Target, muconolactone delta-isomerase from Nocardiaceae: MKFLVTGTFVPEADHETHMDAERRRVRELKEQGVLEQAFRRADRTGAYLIVDAPSITDVEKAIATLPFVETGIMEADIEEIESLDFIWAS

Starting binder, a nanobody: EVQLVESGGGLVQPGGSLRLSCTASGMPVLGRIVGWYRQAPGNQRELAATIFIARRTEYADSVKGRFTISRDKNTVYLQMNSLKPEDTAVYYCHLARYISIDDYYDYWGQGTQVTVSS

Folding the sequences together gives this model.
Amino acid sequence: MKFLVTGTFVPEADHETHMDAERRRVRELKEQGVLEQAFRRADRTGAYLIVDAPSITDVEKAIATLPFVETGIMEADIEEIESLDFIWAS
Amino acid sequence: EVQLVESGGGLVQPGGSLRLSCTASGMPVLGRIVGWYRQAPGNQRELAATIFIARRTEYADSVKGRFTISRDKNTVYLQMNSLKPEDTAVYYCHLARYISIDDYYDYWGQGTQVTVSS
Repeated sequence: MKFLVTGTFVPEADHETHMDAERRRVRELKEQGVLEQAFRRADRTGAYLIVDAPSITDVEKAIATLPFVETGIMEADIEEIESLDFIWAS
Repeated sequence: EVQLVESGGGLVQPGGSLRLSCTASGMPVLGRIVGWYRQAPGNQRELAATIFIARRTEYADSVKGRFTISRDKNTVYLQMNSLKPEDTAVYYCHLARYISIDDYYDYWGQGTQVTVSS
């Protein structure tokens, strides 16, 4: 199943302190096949993650290990999505 | 040290309302899976409501439509409406902190008494 994770920094978040740890954990999730793609909002207020997982509960467990979520400086939302790549595939 | 402190319990008439609060110290509530459990005398502790990291909520069938869980950075709330005598219990706040996909720590408050009686 595929999920869109939308992360938004809380007011006055000190995300510079956690940036190196966040990037390391994001890389690990990508290597584990959990994270398909990641985007940062151009205004730097948050991020979007495309996640492959068997359930929304597995998405919750994965994002819980991200430093921004774990330290409480980023709120997250999760929405199940479906790919439309079938429109142009094969 | 992580501590969870519940408040807002008390005595209320059937049909009344109460709002419970659970304040966390030592870590934020945001980024955690947080829930309210309840235990009536002589019964096992049971889950009443959960709020997940992504603001997704789940409720026991017995309270669905009457209870609403919500949170801010350091506090989780349980709004209890249309209270019934069978809602009488000690209500416990529970917090789960995941440190990896497979590992977590859990924390419990000391409980707050809710009594629904004429």

The site combines a helical surface of the target, including Glu60, Lys61, Ile63, Ala64 and Glu70, with a strand running from Glu75 to Ile78. The nanobody meets it with its three binding loops, CDR1, CDR2 and CDR3. Numbering is sequential along each chain and follows no antibody scheme.

All structures and outcomes here are computed predictions, untested by experiment. Each step makes replacements in the working design, the best binder so far, and is judged against it.

## Step 1: A54K

Binder Ala54, in CDR2, hydrogen-bonds through its backbone to target Glu60 and rests against Asp77 and Ile78. Can A54K be regarded as beneficial?

Prediction: No, it is detrimental, and no reliable binding arrangement emerges. Lysine may be too long for this spot, despite the acidic neighbours.

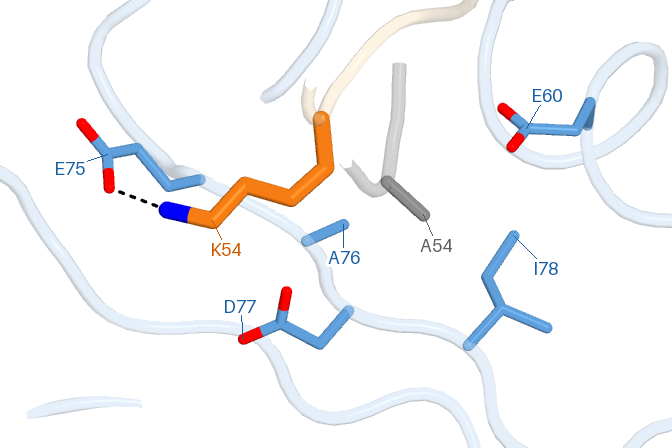
A54K near target Glu60, Asp77 and Ile78, with the old side chain gray, the new one orange and target residues blue. Only one of the repeated predictions is pictured each time, with dashes for its possible hydrogen bonds; the description keeps to bonds found in a majority of the models.

## Step 2: S100M

Binder Ser100, in CDR3, grazes target Thr65. Would S100M be a step backward?

Prediction: Yes, binding worsens, and the nanobody's placement becomes uncertain. A long, greasy side chain probably suits these polar surroundings poorly.

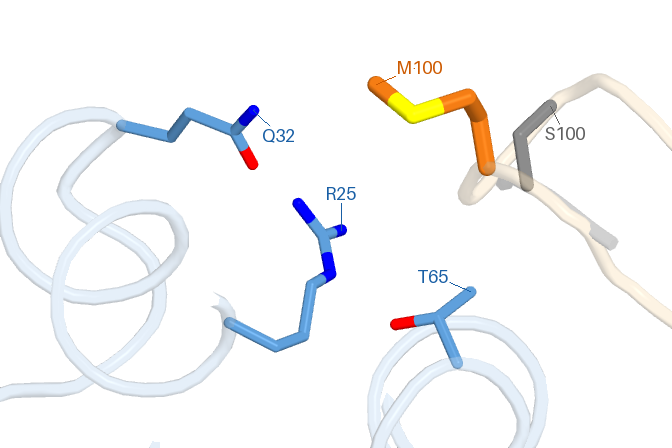
S100M with target Arg25, Gln32 and Thr65.

## Step 3: I53N

Binder Ile53, in CDR2, lies against target Glu60, Ile63 and Ala64, and its backbone hydrogen-bonds to Glu60. How does I53N stack up against the working design?

Prediction: Behind it, with no dependable model of the complex. Polar asparagine is likely a poor partner for the hydrophobic patch.

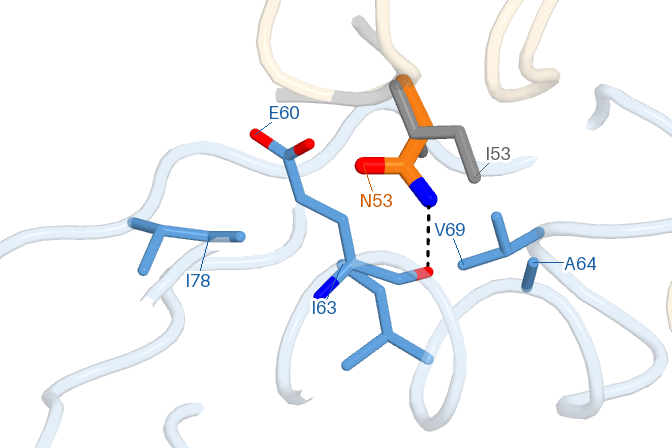
I53N with target Glu60, Ile63 and Ala64.

## Step 4: R32Y

Binder Arg32, in CDR1, forms a salt bridge with target Glu70 and hydrogen-bonds to its backbone. What is the impact of R32Y on the bound state?

Prediction: It is destabilised, and the binder finds no convincing position. The large, rigid tyrosine may not fit here.

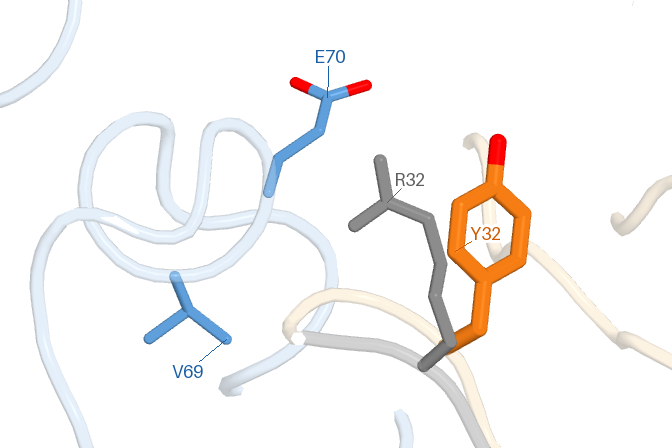
R32Y with target Val69 and Glu70.

## Step 5: R32H

Binder Arg32 still pairs with target Glu70. Does R32H bring about stronger binding?

Prediction: Yes, stronger binding results, and R32H joins the working design. His32 leans on Glu70 without a salt bridge. Binder Pro28 now meets target Thr71, binder Ile53 reaches Val69, and binder Arg56 hydrogen-bonds to Thr57, while losses include binder Arg55's salt bridge to Asp77. A ring smaller than tyrosine's may let the loops settle better.

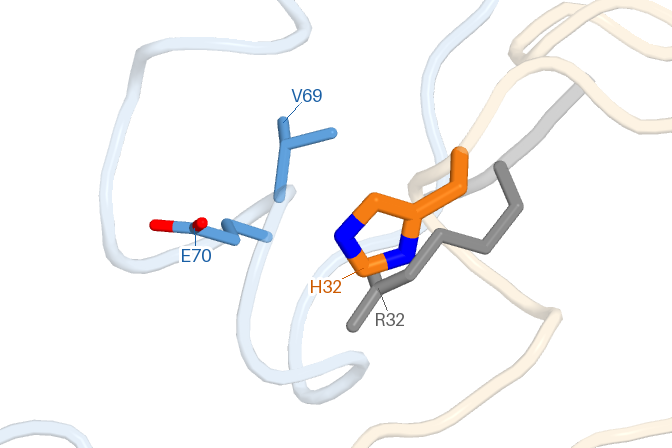
R32H with target Val69 and Glu70.

## Step 6: A54E

Binder Ala54 retains its backbone bond to target Glu60, beside Asp77 and Ile78. Would A54E disrupt binding?

Prediction: Yes, binding suffers. Glu54 touches the same residues but brings a negative charge close to Glu60. Repulsion probably explains why binder positions 53 and 54 lose their backbone bonds to that residue, although binder Arg56 gains a salt bridge to it.

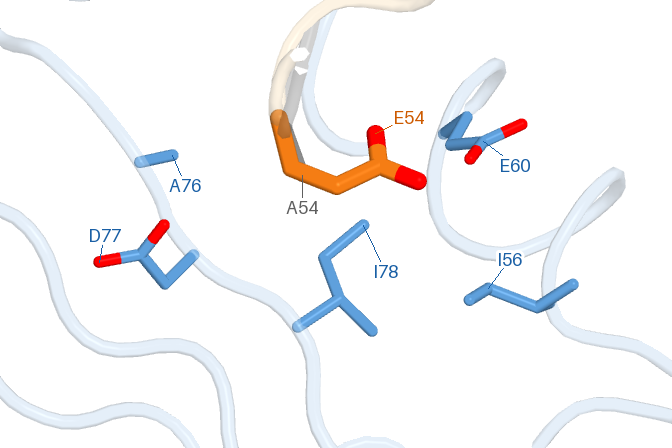
A54E with target Glu60, Asp77 and Ile78.

## Step 7: S100N

Binder Ser100 now brushes target Arg25 and Thr65. Is S100N beneficial for engaging the target?

Prediction: Yes, it is beneficial, and it is kept. Asn100 hydrogen-bonds to Arg25, and binder Ile33 gains contact with target Glu60. The amide seems to offer reach that serine lacks and polarity that methionine lacks.

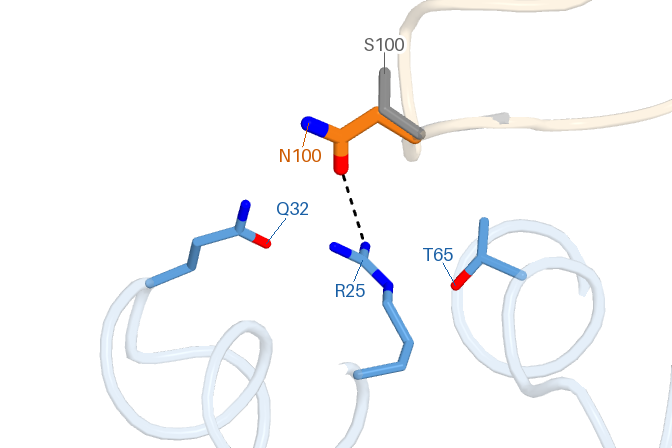
S100N with target Arg25, Gln32 and Thr65.

## Step 8: Y98L

Binder Tyr98, in CDR3, lies against target Lys61 and Ala64. Would Y98L set the binder back?

Prediction: Yes, binding worsens greatly. Leucine touches the same residues, but binder His32 loses target Glu70, and target Glu60 loses its contact with binder Ile33 and its bond to the Ile53 backbone. New CDR1 contacts do not compensate. The broad aromatic ring may hold the wider interface in register.

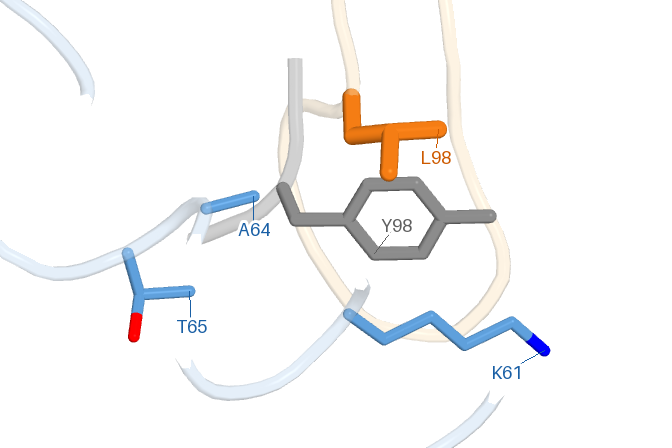
Y98L with target Lys61, Ala64 and Thr65.

## Step 9: R55S/I99L

Binder Arg55 only skims target Glu75, as binder Ile99 does Thr65. How does R55S/I99L compare with the working design?

Prediction: It falls behind. Ser55 makes no lasting contact, Leu99 still skims Thr65, and binder Arg97 adds packing against target Glu70. Removing a positive charge near the acidic strand could matter, but the two replacements' effects cannot be separated.

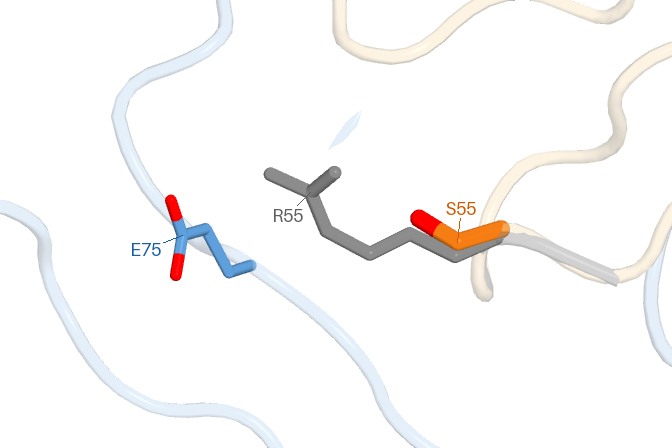
R55S with target Glu75.

## Step 10: I53L

Binder Ile53 nestles among target Ile63, Ala64 and Val69, its backbone bonded to Glu60. How does I53L affect the bound state?

Prediction: It is destabilised. Leucine keeps the hydrophobic contacts but loses the backbone bond, and binder Ala54 loses its hold on target Glu60, Asp77 and Ile78. Branching farther from the backbone probably displaces the loop.

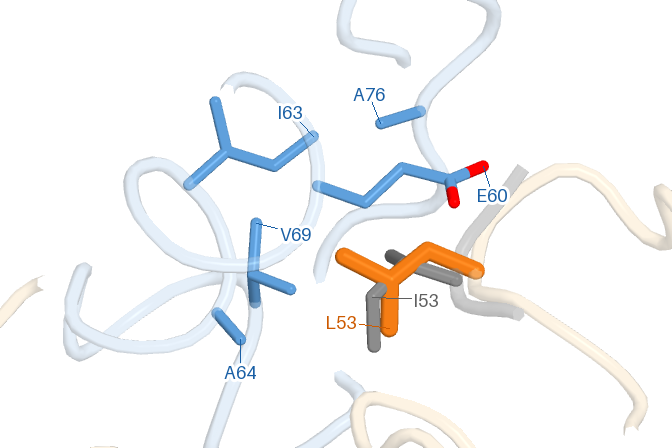
I53L with target Glu60, Ile63, Ala64 and Val69.

## Step 11: A54S

Binder Ala54 touches target Asp77 and Ile78, bonding to Glu60 through its backbone alone. Does A54S strengthen binding?

Prediction: Yes, by a large margin, and it is carried forward. Ser54 keeps the backbone bond and the Ile78 contact, and adds a side-chain hydrogen bond to Glu60. Binder Arg56 gains a salt bridge to Glu60, and binder Leu30 meets target Gly72. Serine appears small enough to fit while offering the carboxylate a hydroxyl.

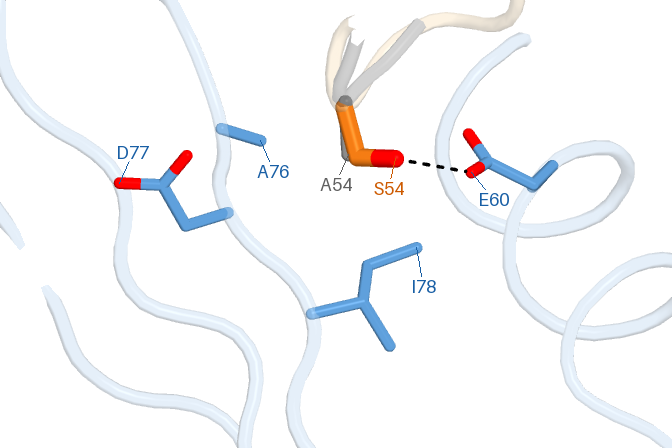
A54S with target Glu60, Asp77 and Ile78.

## Step 12: I53V

Binder Ile53 still contacts target Ile63, Ala64 and Val69 and bonds to Glu60. Would I53V disrupt binding?

Prediction: No, binding looks about the same, and the working design keeps isoleucine. Valine preserves those contacts, probably because it too is hydrophobic and branches next to the backbone. New hydrogen bonds from binder His32 to target Glu70 and binder Asn100 to target Gln32 bring no clear gain.

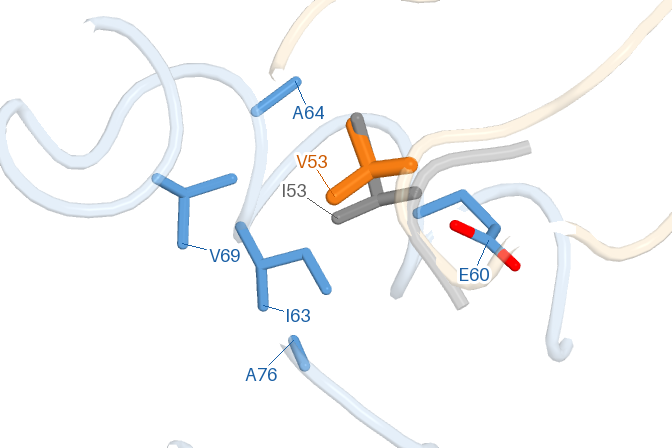
I53V with target Glu60, Ile63, Ala64 and Val69.

## Step 13: S54P

Binder Ser54 holds target Glu60 by backbone and side chain, and touches Ile78. Can S54P be considered beneficial?

Prediction: No, it is highly detrimental. Pro54 sits against target Ala76 and Asp77, and the bonds from binder positions 53 and 54 to Glu60 vanish. The likely cause is that proline has neither a backbone NH nor a hydroxyl.

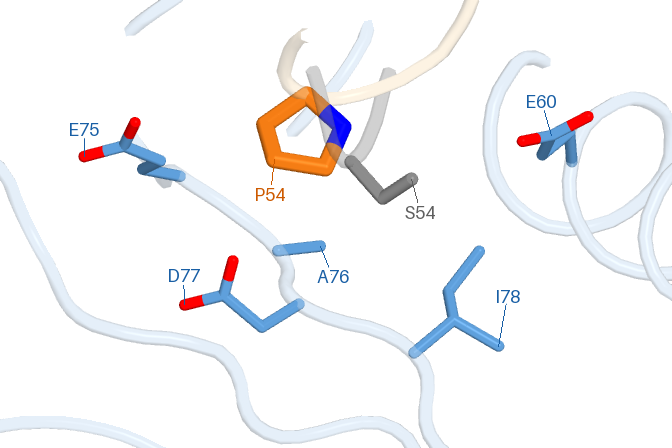
S54P with target Glu60, Ala76 and Asp77.

## Step 14: R97A

Binder Arg97, in CDR3, forms a salt bridge with target Glu70. Would R97A be a step backward?

Prediction: Yes, binding worsens. Alanine makes no persistent contact and the other contacts are unchanged, which points to the missing charge pair.

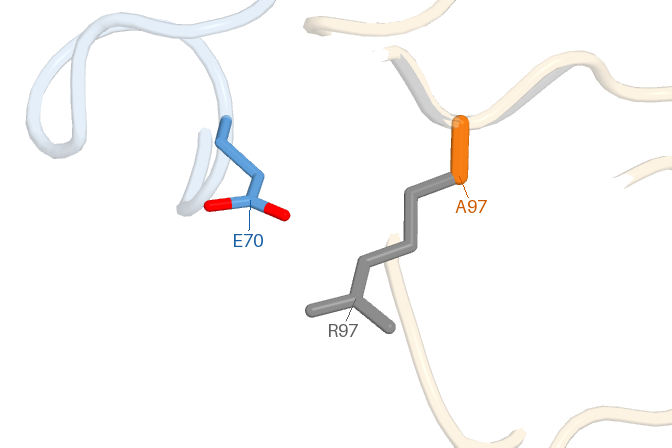
R97A with target Glu70.

## Step 15: I53T

Binder Ile53 covers target Ile63, Ala64 and Val69 while its backbone bonds to Glu60. Where does I53T stand against the working design?

Prediction: Far behind it. Threonine adds hydrogen bonds to Glu60 and keeps Ile63 and Ala64, but loses Val69. Since similarly shaped valine is tolerated, the likely cost is placing a hydroxyl against a hydrophobic patch.

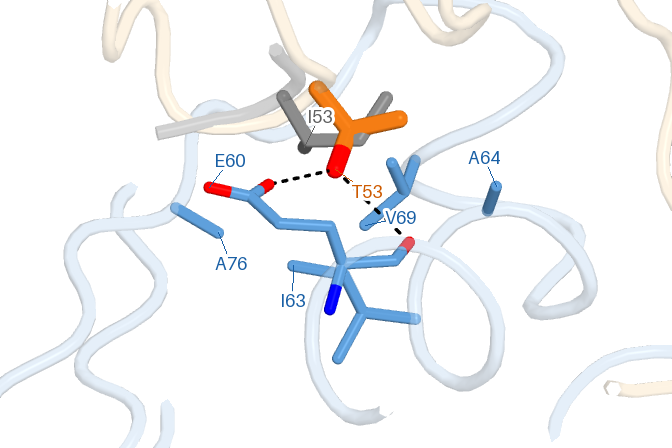
I53T with target Glu60, Ile63, Ala64 and Val69.

## Step 16: P28I/L30S

In CDR1, binder Pro28 touches target Thr71, and binder Leu30 touches Gly72 and Glu75. What does P28I/L30S do to the bound state?

Prediction: It is stabilised, and both replacements are kept. Ile28 stays against Thr71, while Ser30 only grazes Gly72. Binder Asn100 gains a hydrogen bond to target Gln32, and binder Ile101 reaches target Asp58. The altered CDR1 may let CDR3 sit better, but neither replacement can be credited alone.

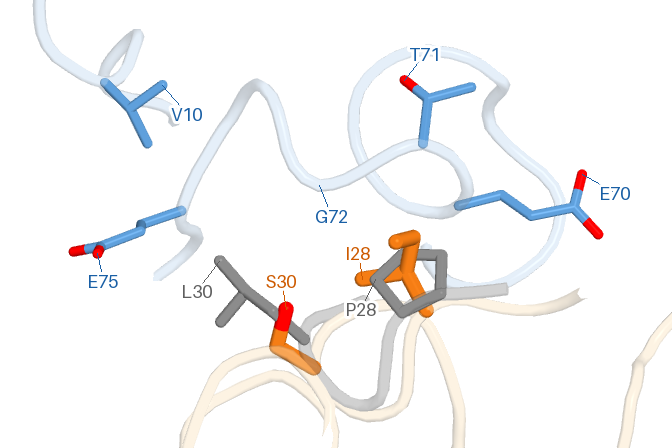
P28I/L30S with target Thr71, Gly72 and Glu75.

## The design and its site

The best design carries P28I/L30S/R32H/A54S/S100N. It has a confidently modelled interface and is predicted to bind far better than the starting nanobody.

Its sequence: EVQLVESGGGLVQPGGSLRLSCTASGMIVSGHIVGWYRQAPGNQRELAATIFISRRTEYADSVKGRFTISRDKNTVYLQMNSLKPEDTAVYYCHLARYINIDDYYDYWGQGTQVTVSS

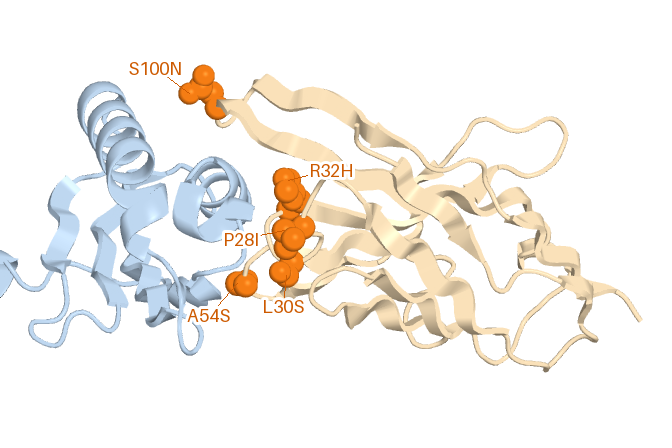
The whole final complex, with the target pale blue, the binder pale orange and side chains that differ from the start as orange spheres.

The predictions favor a binder built around target Glu60, which is held by the backbones of binder positions 53 and 54, the Ser54 hydroxyl and the Arg56 charge. Position 54 does best with a small hydrogen-bond donor. Position 53 prefers isoleucine or valine, both hydrophobic and branched near the backbone, against target Ile63, Ala64 and Val69.

Around this core, they favor the binder's compact His32 and positive Arg97 at target Glu70, its aromatic Tyr98 on target Lys61, and its polar Asn100 toward target Arg25 and Gln32. Binder Ile28 and Ser30 are supported only as a pair.

In the binder, the predictions argue against long charged residues or proline at 54, polar residues or leucine at 53, tyrosine at 32, alanine at 97, leucine at 98, methionine at 100, and the R55S/I99L pair. Extra hydrogen bonds appear to help only when the hydrophobic fit and the backbone bonds to target Glu60 survive.